User: The surface this nanobody covers is a helix face and the neighbouring loops and strands of an AraC effector-binding domain-containing protein from Rothia.

The target is: MSESEEIARIEHQPALVVAGLRETVDSAAGTSELWKKVVDSIKLAGASPEHAQQIAIVFGANAENKFDFMAGVVVDSRESAEKLSLNAAEVPAGEYAIVDVAGPAPLAAATGMDYLLGTFLPQRGLRAAGPTLEVFGPGNTNAEDYMMQVWIPVRSL

The starting nanobody is: QVQLVESGGGLVQAGGSLRLSCAASGFTLSPLFTYWYRQAPGKEREWVAAIIGPRGVTRYADSVKGRFTISRDNAKNTVYLQMNSLKPEDTAVYYCNVLDEGGDDIGPDYWGQGTQVTVSA

Computed backbone of the complex, before any changes:
Amino acid sequence: MSESEEIARIEHQPALVVAGLRETVDSAAGTSELWKKVVDSIKLAGASPEHAQQIAIVFGANAENKFDFMAGVVVDSRESAEKLSLNAAEVPAGEYAIVDVAGPAPLAAATGMDYLLGTFLPQRGLRAAGPTLEVFGPGNTNAEDYMMQVWIPVRSL
Amino acid sequence: QVQLVESGGGLVQAGGSLRLSCAASGFTLSPLFTYWYRQAPGKEREWVAAIIGPRGVTRYADSVKGRFTISRDNAKNTVYLQMNSLKPEDTAVYYCNVLDEGGDDIGPDYWGQGTQVTVSA
Repeated sequence: MSESEEIARIEHQPALVVAGLRETVDSAAGTSELWKKVVDSIKLAGASPEHAQQIAIVFGANAENKFDFMAGVVVDSRESAEKLSLNAAEVPAGEYAIVDVAGPAPLAAATGMDYLLGTFLPQRGLRAAGPTLEVFGPGNTNAEDYMMQVWIPVRSL
Repeated sequence: QVQLVESGGGLVQAGGSLRLSCAASGFTLSPLFTYWYRQAPGKEREWVAAIIGPRGVTRYADSVKGRFTISRDNAKNTVYLQMNSLKPEDTAVYYCNVLDEGGDDIGPDYWGQGTQVTVSA
């Protein structure tokens, strides 16, 4: 889906707590090992990962194609993250630019981020106010019809 | 100390070309989200072009599509704006802007001092 501008919008979102693991990752190596560590930590704590809302946080990239990246799940508190042996990241309540994207998750997420940061925000005199969120939907993340969202907190330029 | 310096502006006749440069220094990590804006006298600053991310994805305002090209030279920490087929309406001060890459906190915006482009009829 290349015409994301019809479904991109600004919405208020409540605060979230994300329980996960944060590492510097190479774009070529992908993030599957980090996600496995997160899932394993949830299982070892006796919890079930199947019903958790998965969110990734993309903090930034450097010139060597590496990102500071957190793979995680939404939890109700910092204490819940500690019980899972995971780190807590607090995602503040506020205004977010949100776009729905389709396709295999790595490409879909990149497409949404590129659109929001490169076109949607600057056209509206807005700017990213924090890291990008990749909000995963259900199903096979490798499918051409896989759906997910990209969220970016915003402020006026 | 972080610094952005624009250069390459000047006076040119309509239909002409200029290449602007935005040289970055003092950043710990090479900036990957760079924007060009322009401001004509008495008007609000408007977005012109962006080059973003490690892959250097480019985006353009409708008013400059097909005439302007943004590019990046990572070895020189410099972003360029090639402006072709210039029109009097392109007359403005052009600013480069680097976005702090969306860390945990809102970081400062970095702006250059601007370079004047004047396009005569």

How do they meet?

Expert: Numbering each chain sequentially, the binder's CDR1, CDR2 and framework Trp47 cover the target helix from Asp114 to Gln123. CDR1 and CDR2 also touch the target loop around Asn62, while CDR3 reaches the target's Arg22 and Arg127. Every structure here, and every gain, loss or tie, is computed rather than measured.

User: Would you expect glycine 107 to valine, in CDR3, to help the binder engage?

Expert: No, it should greatly hinder engagement. Gly107 only grazes the target's Arg155, and the variant has no reliable pose. This loop arrangement may not accommodate a branched side chain.

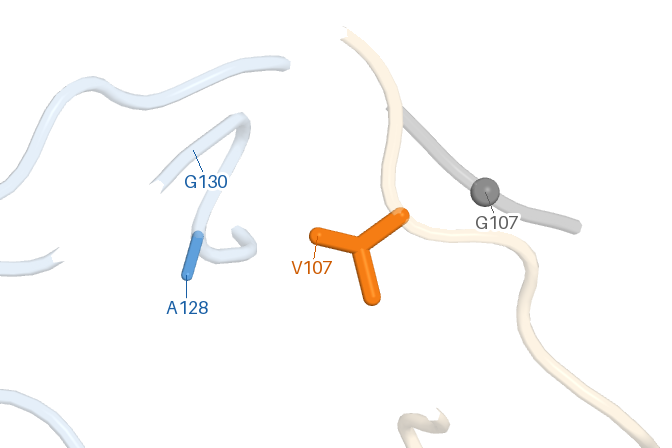
Glycine 107 to valine, overlaid on the earlier pose near target Ala128 and Gly130, with the old side chain gray, the new orange and target residues blue. The close-ups each come from a single predicted structure, whose polar contacts are dashed; the discussion ignores those that don't recur across predictions.

User: Would alanine 50 to leucine with aspartate 109 to glutamine leave it binding any differently?

Expert: Yes, far more weakly, by prediction. Ala50 in CDR2 skims the target's Gly118, and Asp109 in CDR3 forms a salt bridge with its Arg127. The variant finds no dependable placement, perhaps through crowding, lost charge or both.

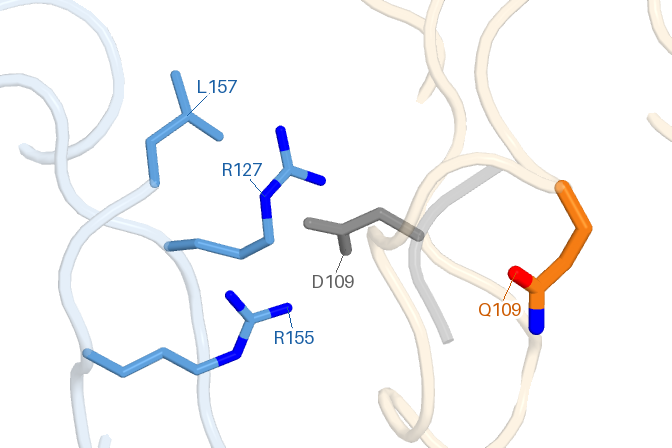
Aspartate 109 to glutamine, overlaid on the earlier pose near target Arg127, Arg155 and Leu157.

User: What happens with isoleucine 52 to leucine and proline 54 to leucine, in CDR2?

Expert: Predicted binding improves, making this the working design. Leu52 keeps isoleucine's packing against the target's Asp114, Leu117 and Gly118. Position 54 trades the target's Ala61 for Asn65, while the binder's Leu32 leaves target Asn62. The leucines may fit better, but neither can be credited alone.

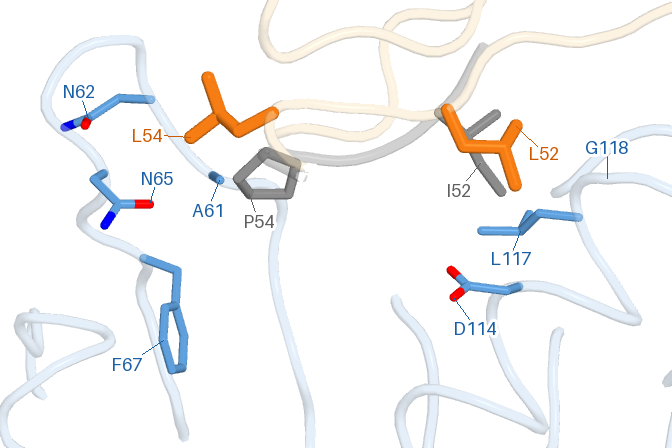
Isoleucine 52 to leucine and proline 54 to leucine, with target Ala61, Asn65, Asp114, Leu117 and Gly118.

User: Would you expect arginine 55 to tryptophan to help?

Expert: No, it should hinder engagement severely. This CDR2 arginine pairs with Asp114 on the target helix. Tryptophan is bulky and uncharged, and the variant has no trustworthy pose, suggesting that the salt bridge helps anchor the binder.

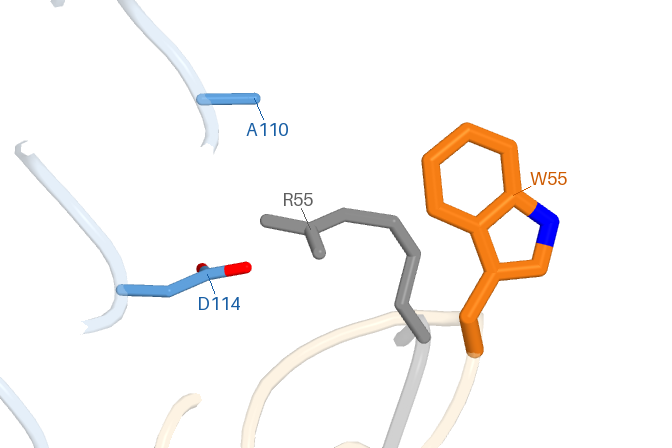
Arginine 55 to tryptophan, with target Ala110 and Asp114.

User: Would aspartate 104 to threonine with isoleucine 106 to leucine change binding?

Expert: Yes, it is predicted to be weaker. In CDR3, Asp104's salt bridge to the target's Arg22 gives way to threonine packing on its Gly130 and Pro131. Leu106 has no stable contact, whereas isoleucine rests on target Ala129. The binder shifts and its Leu52 leaves target Leu117, so the new packing apparently fails to cover the losses.

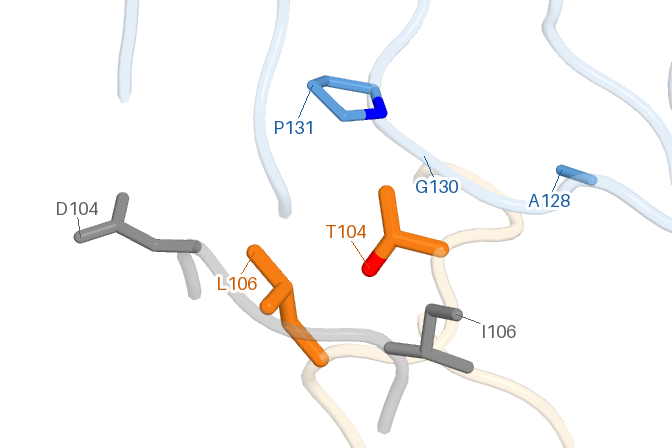
Aspartate 104 to threonine and isoleucine 106 to leucine near target Gly130 and Pro131, with the old binder overlaid on the new pose.

User: What happens if we go with glycine 103 to leucine?

Expert: Modelled binding gets weaker. This CDR3 glycine brushes the target's Phe59, and leucine merely brushes Phe59 and Arg22. It may add hydrophobic bulk without finding anywhere to bury it.

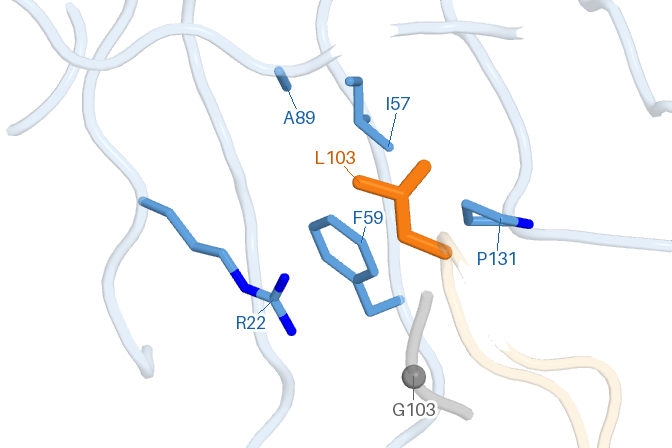
Glycine 103 to leucine near target Arg22, Phe59 and Pro131, with the old binder overlaid on the new pose.

User: Would you expect glycine 107 to valine to help now, with both CDR2 leucines present?

Expert: Yes, it should, and it joins the working design. Glycine here grazes the target's Arg127, while valine packs against its Ala129 and Gly130. The binder's Ile106 gives up Ala129, and its Trp111 gains target Leu157. The same substitution fares badly in the starting design, so the CDR2 changes may position CDR3 differently.

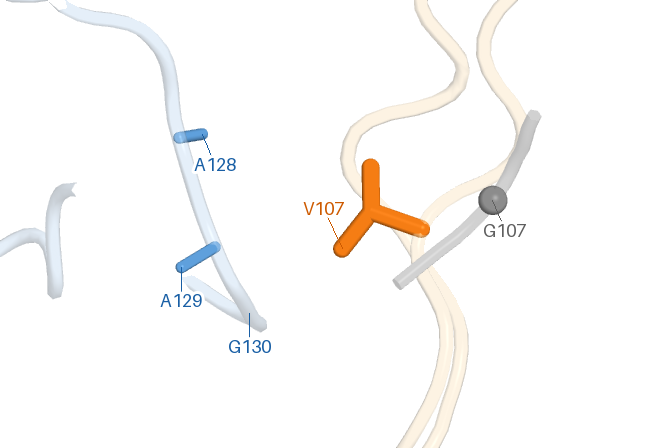
Glycine 107 to valine, with target Ala128, Ala129 and Gly130.

User: Would phenylalanine 33 to tyrosine with tyrosine 35 to aspartate make a difference?

Expert: Yes, predicted binding is much weaker. In CDR1, Phe33 packs against the target's Leu117, while Tyr35 hydrogen bonds to that residue's backbone and rests on target Pro122. No convincing pose remains. Adding a hydroxyl and swapping a ring for a short acid probably suits this nonpolar patch poorly.

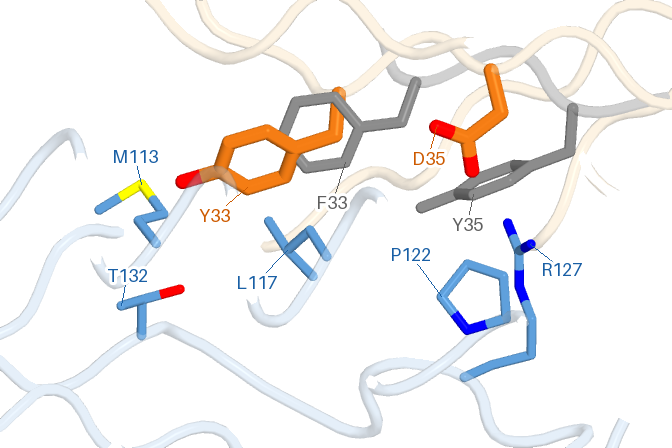
Phenylalanine 33 to tyrosine and tyrosine 35 to aspartate, with target Leu117 and Pro122.

User: What happens with leucine 52 to isoleucine and glutamate 101 to aspartate?

Expert: Computed binding drops sharply. Position 52 keeps the target's Gly118 but trades Asp114 for Leu117. Glu101 in CDR3 hydrogen bonds to the target's Thr132, whereas aspartate, perhaps too short, packs on its Gly60 instead. The binder's Leu99 gains target Arg127, but its Pro31 loses target Ala63 and its Asp109 loses a salt bridge to target Arg155.

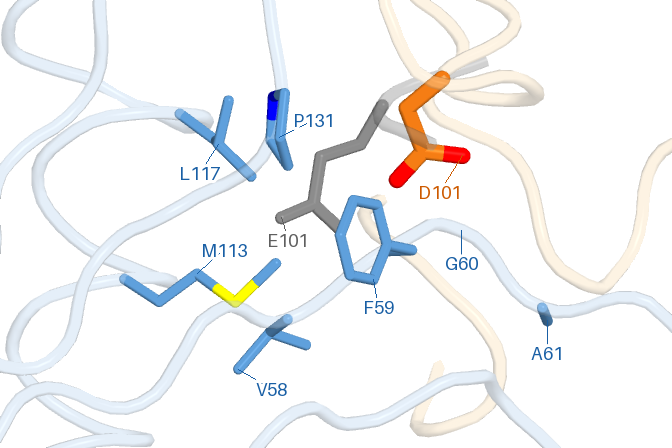
Glutamate 101 to aspartate, with target Phe59, Gly60 and Ala61.

User: Would you expect serine 30 to tyrosine with arginine 59 to serine to help?

Expert: No, predicted engagement seems about the same, so the working design stays. Ser30 in CDR1 hardly touches the target's Ala63, and tyrosine finds no lasting partner. Position 59 in CDR2 moves from the target's Gly118 to Pro122 as the pose shifts. The binder's Pro31 loses target Asn62 and Ala63, and its Tyr35 switches its hydrogen bond from target Leu117 to Ala128. New packing by the binder's Phe33 and Tyr35 may balance the losses.

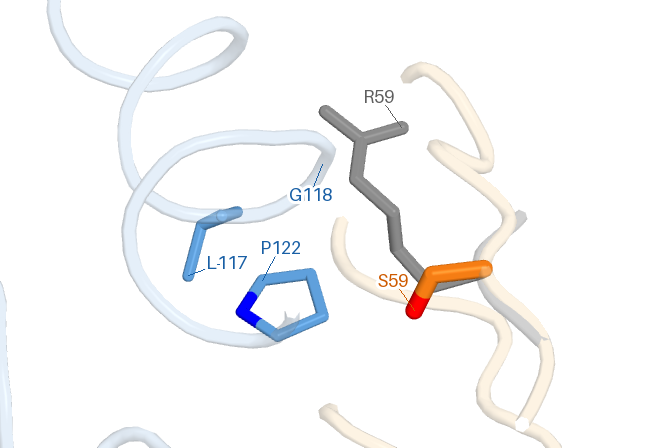
Arginine 59 to serine near target Gly118 and Pro122, with the old binder overlaid on the new pose.

User: Would tyrosine 35 to histidine with aspartate 109 to arginine alter binding?

Expert: Yes, it should be far weaker, with no reliable pose. Histidine may fall short of the target's Leu117 backbone, which Tyr35 reaches. Asp109 pairs with the target's Arg127 and Arg155, so reversing its charge likely brings repulsion. Either could be responsible.

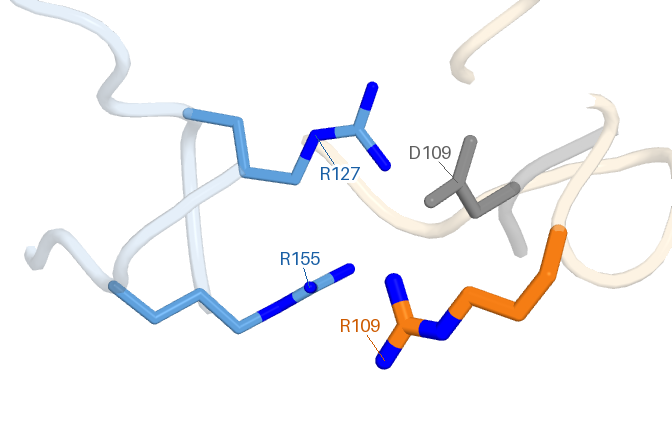
Aspartate 109 to arginine, overlaid on the earlier pose near target Arg127 and Arg155.

User: What happens with serine 30 to valine and leucine 52 to tyrosine?

Expert: Predicted binding falls steeply, and the binder's placement becomes uncertain. Ser30 has only a glancing contact to lose, but Leu52 lies against the target's Asp114 and Gly118, where a ring may be too large. The pair leaves that unproven.

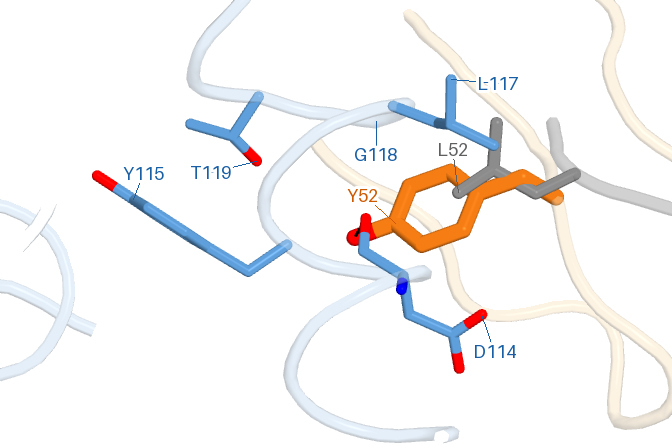
Leucine 52 to tyrosine, with target Asp114, Leu117 and Gly118.

User: Would you expect leucine 52 to isoleucine with glycine 103 to proline to help?

Expert: No, it should hurt greatly. Leu52 packs on the target helix and Gly103 skims the target's Phe59 and Pro131, but the variant has no credible pose. The starting design accommodates Ile52, so proline constraining CDR3 is a plausible cause, though both variants restoring isoleucine fare badly.

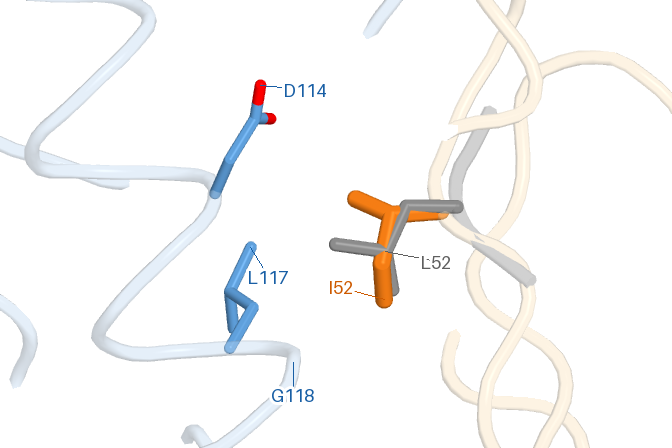
Leucine 52 to isoleucine, with target Asp114, Leu117 and Gly118.

User: Would valine 57 to histidine with aspartate 104 to tryptophan bind any differently?

Expert: Yes, more weakly in the prediction. His57 in CDR2 turns a slight touch on the target's Asp114 into a hydrogen bond. Trp104 exchanges the salt bridge to target Arg22 for broad packing, including target Val91, Pro131 and Leu133. However, the binder's Trp47 loses target Gly118 and Thr119, and its Val107 loses target Gly130. Housing the large ring may loosen the fit elsewhere.

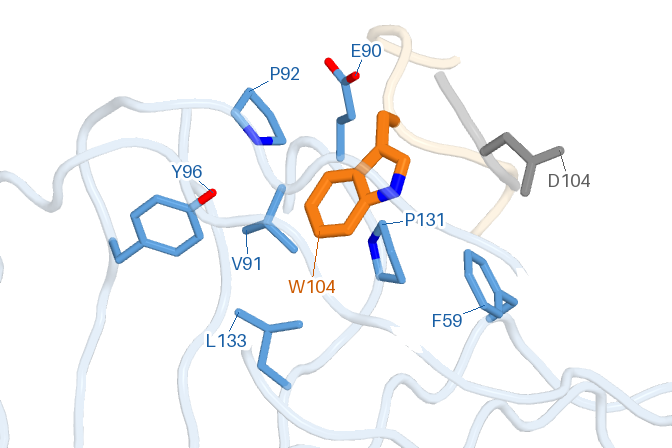
Aspartate 104 to tryptophan, with target Val91, Pro92, Pro131 and Leu133.

User: What happens if we go with proline 31 to alanine?

Expert: Binding is expected to get much weaker. Pro31 packs against the target's Asn62 and Ala63, while alanine meets only its Ala61. The ring probably both fits that loop and holds CDR1 in shape.

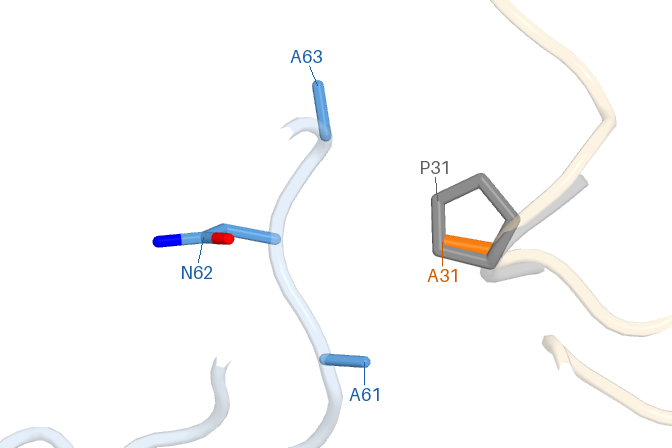
Proline 31 to alanine, with target Ala61, Asn62 and Ala63.

User: Would you expect leucine 54 to glycine with glycine 103 to glutamate to help?

Expert: No, it should hinder engagement considerably. Position 54 loses its packing on the target's Asn65, and the binder's Pro31 loses target Asn62 and Ala63. Glu103 only grazes target Arg22, in place of glycine's light contacts. The hold on the Asn62 loop seems to slip with little in return.

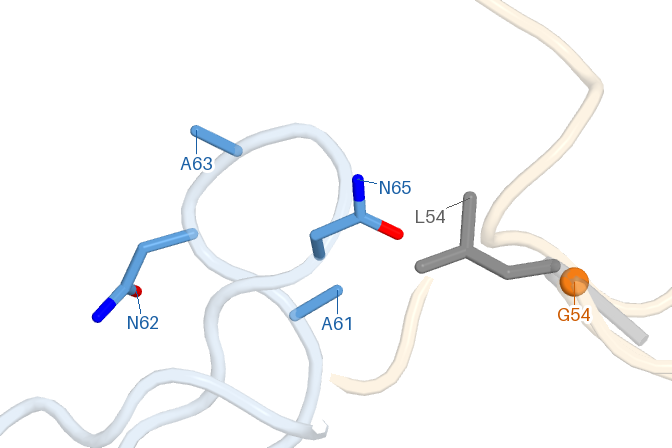
Leucine 54 to glycine, with target Ala61, Asn62, Ala63 and Asn65.

User: Would glutamate 101 to methionine with glycine 103 to arginine change binding?

Expert: Yes, it is predicted to be far stronger, and both enter the working design. Met101 gives up hydrogen bonds to the target's Thr132 and packs on its Ala128. Arg103, replacing a barely engaged glycine, forms a salt bridge with target Asp68 and hydrogen bonds through its backbone to target Arg22. The binder's Gly102 gains a backbone-to-backbone hydrogen bond with target Gly60, although its Asp104 loses the Arg22 salt bridge. This network plausibly secures CDR3, but the credit belongs to the pair.

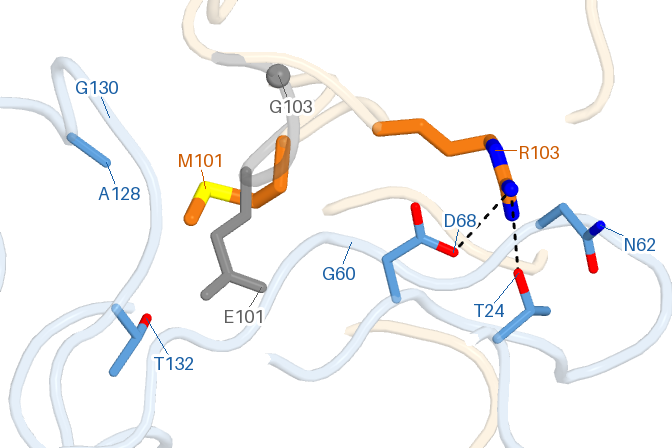
Glutamate 101 to methionine and glycine 103 to arginine, with target Gly60, Asp68, Ala128 and Thr132.

User: What happens with leucine 52 to proline and glycine 102 to aspartate?

Expert: Modelled binding gets much weaker. Pro52 loses leucine's packing on the target helix, and Asp102 only brushes the target's Phe59 and Gly60, without glycine's backbone hydrogen bond. The binder's Arg55 also loses target Asp114, and its Met101 loses target Ala128. Its Phe33 and Arg59 gain helix contacts, but these apparently cannot offset disturbing both loops.

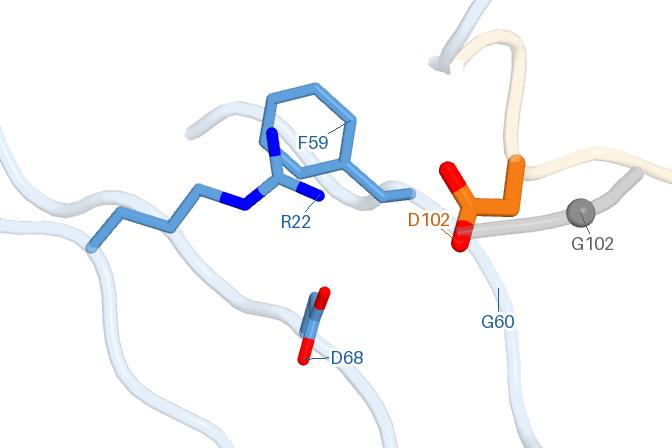
Glycine 102 to aspartate, with target Arg22, Phe59, Gly60 and Asp68.

User: Which design comes out best overall?

Expert: The one carrying Leu52, Leu54, Met101, Arg103 and Val107, which has a confidently modelled interface and is predicted to bind far better than the start.

Its sequence is: QVQLVESGGGLVQAGGSLRLSCAASGFTLSPLFTYWYRQAPGKEREWVAAILGLRGVTRYADSVKGRFTISRDNAKNTVYLQMNSLKPEDTAVYYCNVLDMGRDDIVPDYWGQGTQVTVSA

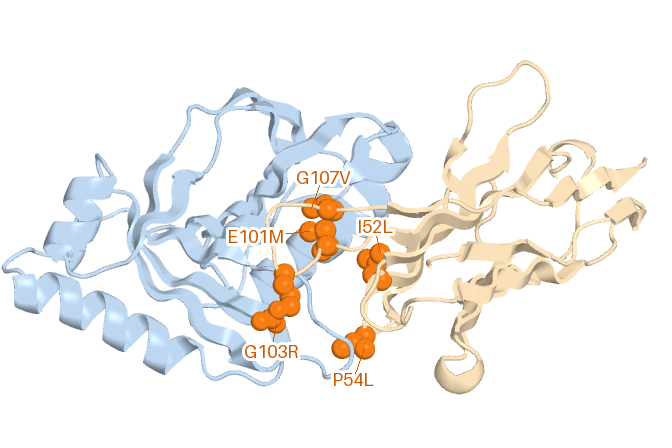
The whole final complex, with the target pale blue, the binder pale orange and side chains that differ from the start as orange spheres.

User: So what does this target want from a binder?

Expert: Against the target helix, the predictions favor aromatic side chains at binder positions 33, 35 and 47, leucine at 52, and Arg55 facing the target's Asp114. Against the target loop from Ala61 to Asn65, they favor the binder's Pro31 and Leu54.

In CDR3, they favor Met101 together with Arg103, which reaches the target's Asp68, and glycine at 102 for a close backbone approach. The binder's Asp109 supplies negative charge opposite the target's Arg127, and Val107 helps once the CDR2 leucines are present.

They disfavor removing the charges at binder positions 55 and 109, shrinking 31, 35 or 54, placing tyrosine or proline at 52, and adding bulk that finds no partner or displaces other contacts. Much of this rests on paired substitutions, so individual preferences remain inferences.